The target is a phosphoribosyltransferase from Rhodococcus, or possibly one domain of it. The site is an exposed β-sheet edge with helices and loops alongside, and the binder is a 75-residue minibinder. All structures here are models, and every binding outcome is computed from them rather than measured.

Target sequence: MAERIGANGFSPQYIVAIQYGAFVPAAELAKHFRVPVLHVEVTLMSSGDVPVCTGVELRFDKELVAHSQIIVVDNTITTGKTLKMTLDEIGKVDGVDLVSCVVHRPSLNTPNYGSPDHLLFVSKKRVSPLLR

Starting binder: MKYDKLKVRQRKKDDEIYLEVEAYRDGKKNTVRIDLEEPATSFEPIDFGGYVMVPVRDEDGDRFIFLIPKSYIKQ

Predicted starting complex, target first:
Amino acid sequence: MAERIGANGFSPQYIVAIQYGAFVPAAELAKHFRVPVLHVEVTLMSSGDVPVCTGVELRFDKELVAHSQIIVVDNTITTGKTLKMTLDEIGKVDGVDLVSCVVHRPSLNTPNYGSPDHLLFVSKKRVSPLLR
Amino acid sequence: MKYDKLKVRQRKKDDEIYLEVEAYRDGKKNTVRIDLEEPATSFEPIDFGGYVMVPVRDEDGDRFIFLIPKSYIKQ
């Protein structure tokens, strides 16, 4: 099955939104790929200045996504811990093919036109809780 | 809003691997950088909605999607 970007291995059956920040970008992806949106709830614990994700709960039947490609969307990237925990939890489902999706954000001191040297980036190799 | 042209180039400099995403509109070019851990083998950009979407496949076969809000690109 060859779709617009499907030839490059992007043919999701579901978009999974990390609650709540990812719902807008997840809806845009779901419209593009013409697939449903599912979501994951996160449990946050305040410890100091920034809430820390201590747990994730899939708000869908695991059997639904077995042997499917899933795009997991996170809109808020600070440490990457929430995304990592979510990918680990969904990755337990038989045959699931995971694609991560992050909203790219330049640094708060984003330079002027033509010189965007301040980028916020999520590394696939990051291990929670390395960054805050 | 829709861009007249989107280009993506992969660069390697010292120990850094990154994509430069160039968005053209009304004779003006804006560039955004996406840092990578591994060289990418696919990175064709897509203009859709309020984002520039950059689906990336790396040398390990891993797949990522970067969504760049268009509001972050304008200056």

The binder's fifth strand pairs with the target's edge strand, with backbone hydrogen bonds running from binder I65 and L67 to target S100, V102 and H104. The binder's fourth strand and the loop before it cover target helix residues I5, P25, E28, L29 and H32. Each candidate is made from the working design, the best so far, and compared with it. Edits always refer to the binder.

Following I34R/P55I/F64I/L67F, candidate 1 is predicted to bind far less tightly, and it has no reliable pose. In the working design, binder L67 rests on target L29, C101 and V103, and binder P55 on target I5 and F10. Larger side chains may crowd these surfaces, though the edits cannot be judged separately.

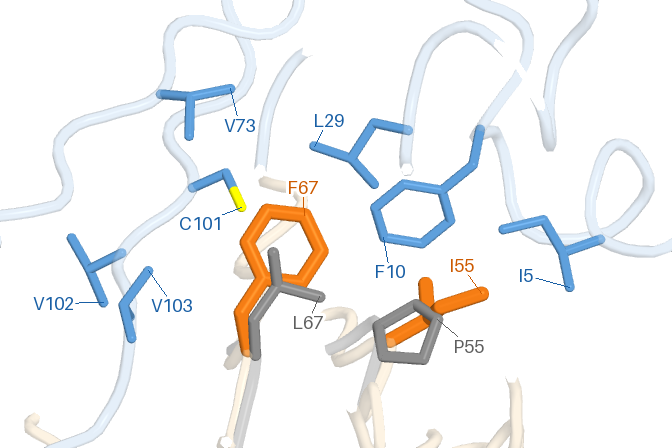
L67F and P55I overlaid on the earlier pose near target I5, F10, L29 and V103, with old side chains gray, new ones orange and target residues blue. Only one of the repeated predictions is pictured each time, with dashes for its possible hydrogen bonds; a bond that most other predictions lack is treated as absent in the text.

Predicted affinity for candidate 2, K29H/V56R/I65T, falls steeply, and the model cannot place it with confidence. Binder I65 lies against target F10, I71, V99 and C101. Threonine keeps the branched shape but puts a hydroxyl into that oily patch, a likely cost. Binder V56 only grazes the target, and binder K29 has no lasting contact.

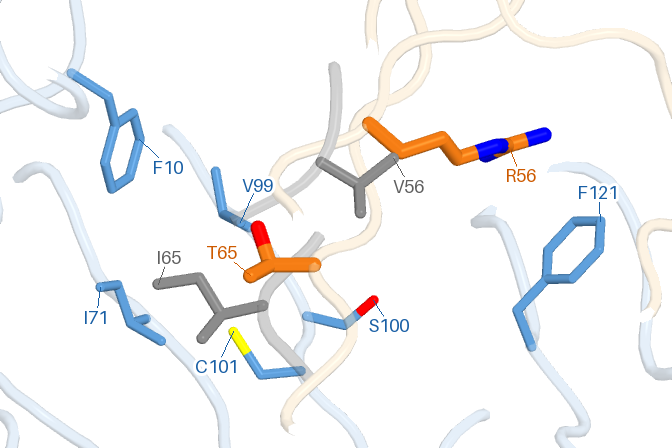
I65T and V56R with target F10, I71, V99 and C101.

Introduced into the binder, I34R/E38W/I65F gives candidate 3 a badly compromised predicted affinity and no settled pose. Phenylalanine keeps position 65 hydrophobic, but its ring may not fit where isoleucine does. I34R also brings a charge to a position that brushes target H104 and L119.

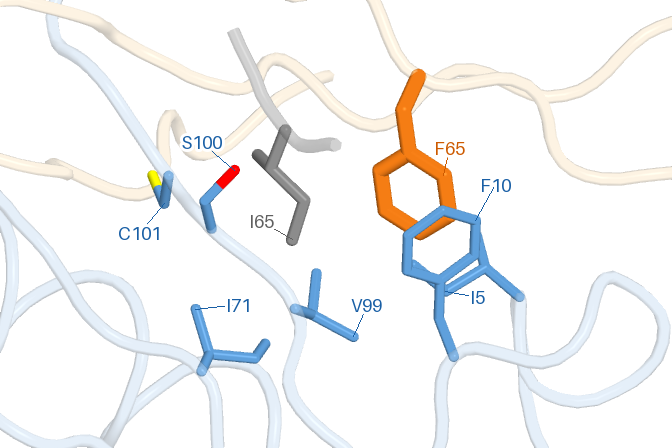
I65F overlaid on the earlier pose, with target F10, I71, V99 and C101.

For candidate 4, I34V/D58E/L67Q, the computed verdict is affinity sharply down, with the binding mode uncertain. I34V and D58E are conservative edits at positions with little or no contact. Suspicion therefore falls on L67Q, which would bury a polar amide against target L29, C101 and V103.

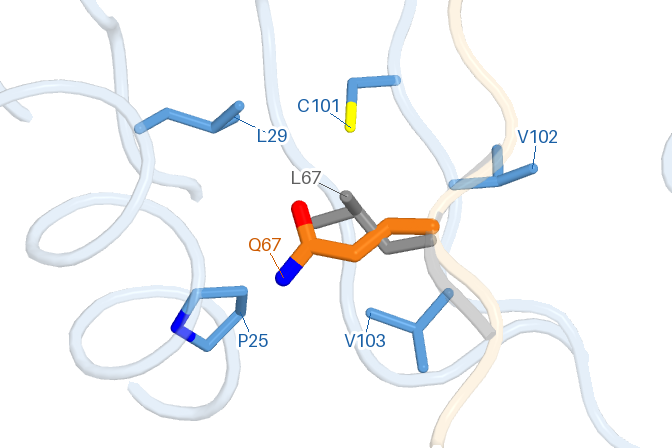
L67Q overlaid on the earlier pose, with target L29, C101 and V103.

In candidate 5, I34H/D35F/Y51F/F64S seems to diminish predicted affinity greatly, leaving no dependable complex. Binder Y51 sits on target P25 and E28, and phenylalanine removes only its hydroxyl. The other edited residues hardly reach the target, so the contacts do not explain a loss this large.

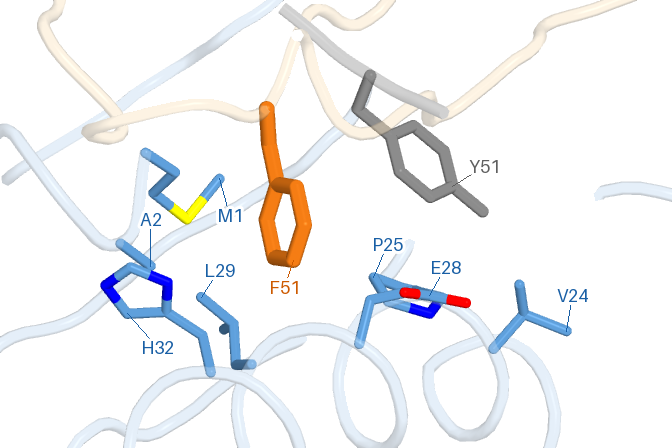
Y51F with target V24, P25, E28 and L29.

For binding to the target, candidate 6's E37S/R63T/I68M is predicted to be very harmful, and no clear pose emerges. Binder R63 hydrogen-bonds to the backbone of target G9, lies along G9, F10 and V99, and forms a salt bridge with D97. Threonine has neither the reach nor the charge for this. The other edits may disturb binder E37's hydrogen bond to target S123 and binder I68's packing on target H104.

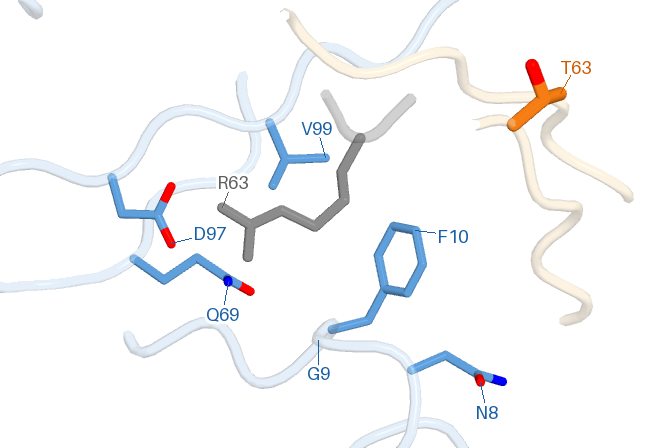
R63T overlaid on the earlier pose, with target G9, F10, D97 and V99.

With E37Q/S42N/F64Y/L67I, candidate 7 is expected to bind less tightly, in a shifted pose. Binder I67 keeps the backbone pairing and the packing on target C101 and V103 but loses target L29, perhaps because isoleucine branches closer to the backbone than leucine. Binder Q37 trades the hydrogen bond to target S123 for packing on L120, and binder R63 no longer lies against target G9. Binder N42 and Y64 remain marginal contacts.

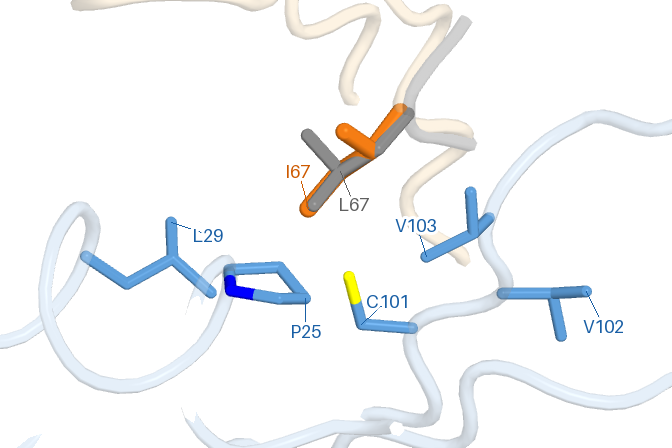
L67I with target L29, C101, V102 and V103.

The predicted affinity of candidate 8, S42T/R57L/R63I/F64L, drops a long way, and its placement is unresolved. Binder R57 and R63 donate hydrogen bonds to the backbone of target N8 and G9, respectively. Aliphatic side chains cannot do this, so that end of the interface probably loses its polar anchoring.

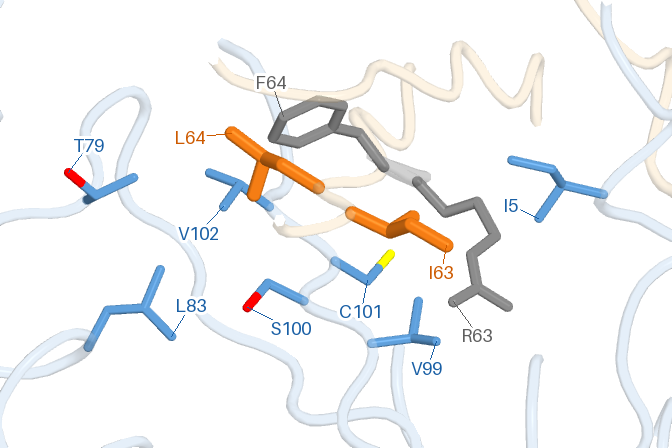
R63I and F64L with target V99, S100, C101 and V102.

Placed in the binder, L36R/V56P/R57M/D60S leaves candidate 9 with a much poorer computed affinity and no trustworthy pose. Methionine cannot replace the hydrogen bond from binder R57 to target N8. Proline at 56 also removes a backbone NH from the fourth strand, which could distort the binder itself.

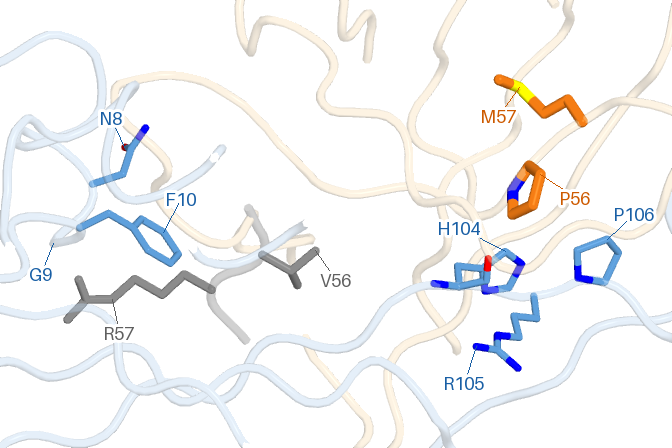
R57M and V56P overlaid on the earlier pose, with target N8, G9 and F10.

The prediction for candidate 10, V32W/E37L/M53Q, is a large fall in affinity, without a well-defined complex. Leucine at 37 cannot hydrogen-bond to target S123, and glutamine makes position 53 polar where methionine lies on target H32. Tryptophan adds considerable bulk near target H104. Any of these could contribute.

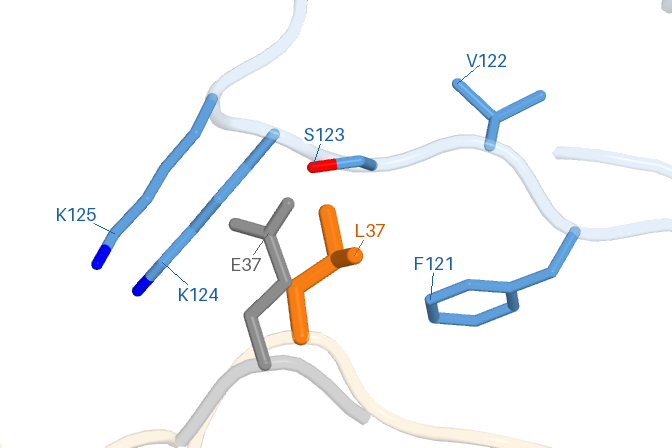
E37L overlaid on the earlier pose, with target F121, S123 and K124.

In candidate 11, I34A/L36I/I65K appears to weaken modelled binding severely, and the pose is undetermined. Lysine at 65 would put a charge among target F10, I71, V99 and C101, the most obvious liability here. Binder I34 and L36 make only glancing contacts.

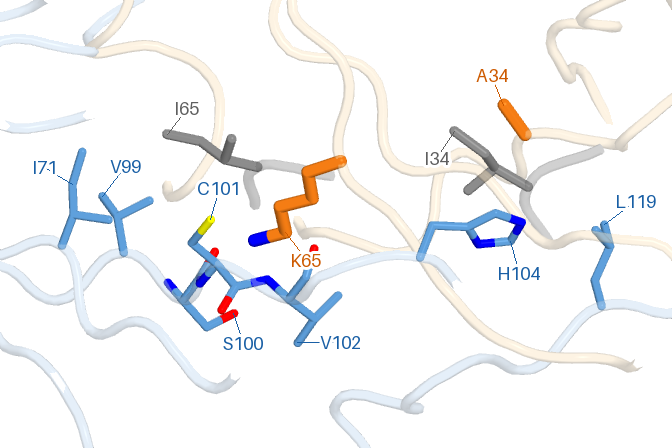
I65K and I34A overlaid on the earlier pose, with target I71, V99, C101 and H104.

As for binding, L36Y/V56I/D62G/R63D is predicted to cost candidate 12 heavily, with no convincing pose. Aspartate at 63 would face target D97 with a like charge. Glycine at 62 gives up a salt bridge with target K124 and may loosen the start of the pairing strand.

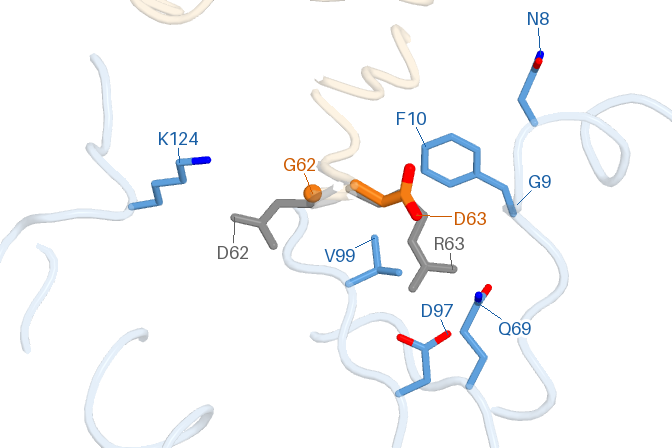
R63D and D62G overlaid on the earlier pose, with target G9, D97 and K124.

After I34N/F48N/I65L, candidate 13 is expected to bind much more weakly, and its position on the target is unclear. Asparagine at 48 removes the ring that covers target E28 and L29. Leucine at 65 changes only the branching, but strands generally favor isoleucine. Every replacement tried at 65 accompanies a large predicted loss, suggesting a close fit, although none is tested alone.

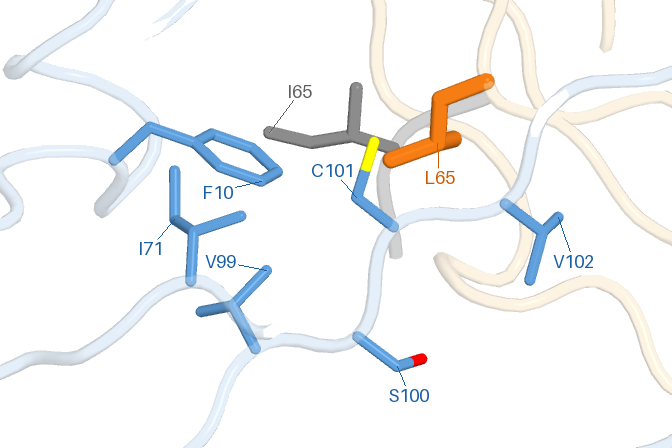
I65L overlaid on the earlier pose, with target F10, I71, V99 and C101.

Computed affinity for candidate 14, K28R/I34L/D35N/R63V, goes far down, and no pose is well supported. The first three edits are mild and lie at or beyond the rim of the interface. That points to R63V, which is too short and nonpolar to keep the links to target G9 and D97.

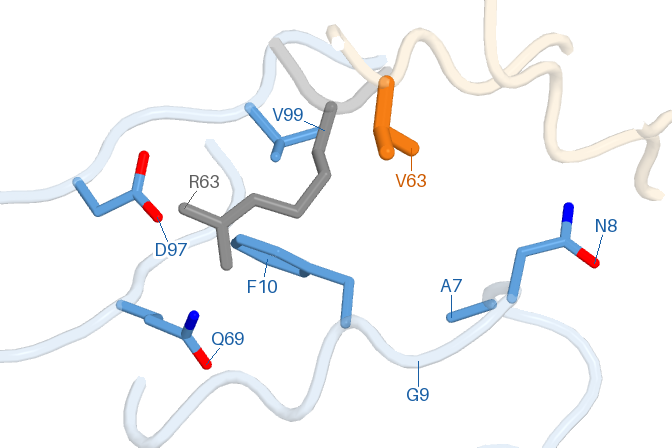
R63V with target G9, F10, D97 and V99.

Built into the binder, V32Y/I34W/R63L/Y72D gives candidate 15 a greatly reduced predicted affinity and no credible pose. Leucine could mimic part of arginine's hydrocarbon stem at 63, but not its charged tip. Aspartate at 72 removes the ring lying on target H104, R105 and P106, while the new aromatics at 32 and 34 may crowd target H104.

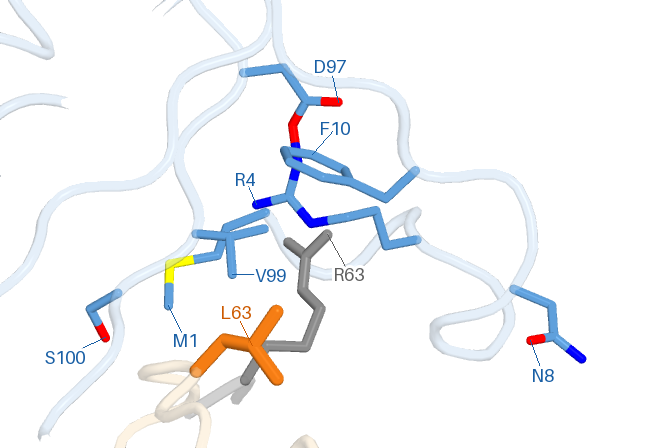
R63L with target N8, F10, D97 and V99.

For candidate 16, F43M/F48L/G50S, the computed verdict is affinity sharply up. Binder F43 has no lasting contact, whereas M43 settles on target N8 and F10, perhaps helped by its flexibility. Binder G50 likewise has none, whereas S50 hydrogen-bonds to target E28 through both backbone and side chain. At 48, leucine keeps target L29 and exchanges E28 for H32, possibly making room for the serine to reach E28.

The neighbors adjust too. Binder I46 moves from target I5 to H32, binder Y51 gains target V103, and binder M53 gains target F33. The loop seems to fit the helical surface better as a whole, though no single edit can take the credit. All three are carried forward in the new working design.

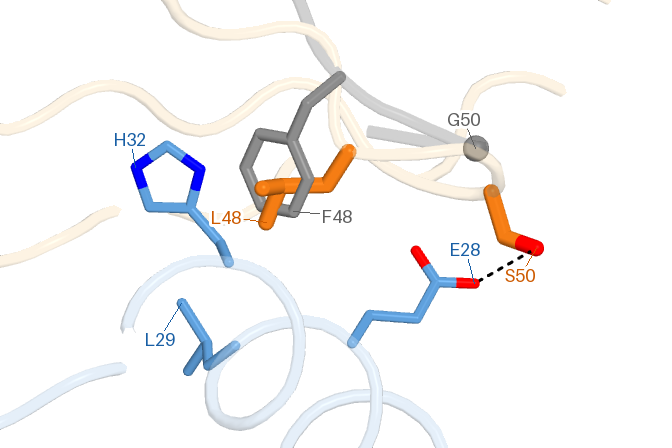
F48L and G50S with target E28, L29 and H32.

In candidate 17, D35Q/E38Q/D62N/F64H seems to enhance predicted affinity, and the pose shifts. In the working design, binder F64 by now lies on target S100, F121 and K124. Histidine instead hydrogen-bonds to S100 and rests on target L130, so a ring with polar atoms may suit this spot. Binder Q38 gives up glutamate's salt bridge with target K124 and also meets L130. Binder Q35 only skims the target, and position 62 has no stable contact before or after.

Elsewhere, binder R63 adds backbone pairing with target S100, binder I46 regains target I5, and binder L48 loses target L29. The gain may come from the extended pairing and the new packing on L130, but the edits are not separated. All four are kept.

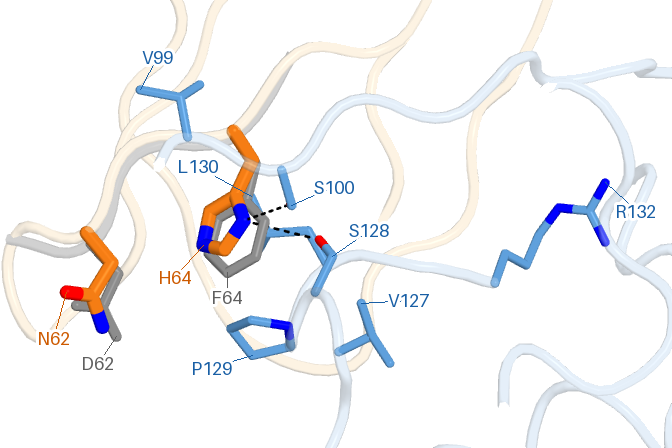
F64H and D62N with target V99, S100, P129 and L130.

Candidate 17 is the best design overall. It carries D35Q/E38Q/F43M/F48L/G50S/D62N/F64H, has a confidently modelled interface, and is predicted to bind far more tightly than the start.

Its sequence: MKYDKLKVRQRKKDDEIYLEVEAYRDGKKNTVRIQLEQPATSMEPIDLGSYVMVPVRDEDGNRHIFLIPKSYIKQ

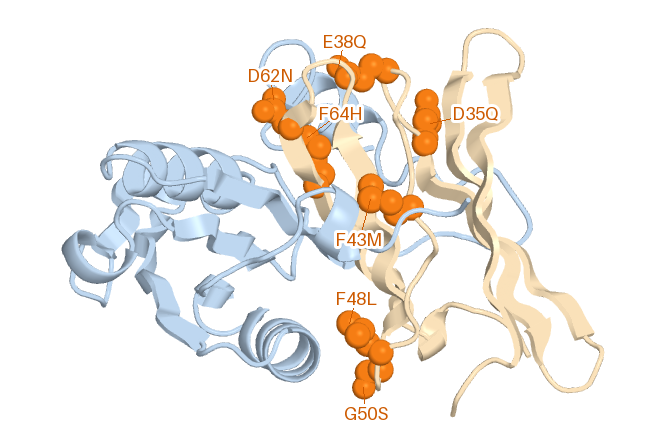
The whole final complex, target pale blue and binder pale orange, with side chains that differ from the start as orange spheres.

The predictions favor a binder that pairs its backbone with target S100, V102 and H104 and sets well-fitted aliphatic side chains against the adjoining hydrophobic surface. That means isoleucine at binder 65, facing target F10, I71, V99 and C101, and leucine at 67, facing target L29, C101 and V103. They also favor arginines at binder 57 and 63, which reach the backbone of target N8 and G9, with R63 also pairing its charge with target D97.

The predicted gains come around this core. The favored binder has a flexible hydrophobe at 43 for target N8 and F10, leucine at 48 against target H32, and a small hydrogen-bond donor at 50 for target E28. It has a polar ring at 64 for target S100 and L130, and glutamine at 38 beside L130. It also retains Y51, M53 and P55 over the helices, Y72 on target R105 and P106, and E37, which ends in a salt bridge with target R126.

The models argue against polar, bulkier or differently branched residues at binder 65 and 67, against losing either arginine, and against proline in the fourth strand. Binder I34, which ends up against target H104, is also best left alone, since every candidate that changes it fares badly. Because all edits come in groups, these preferences are inferences about individual positions.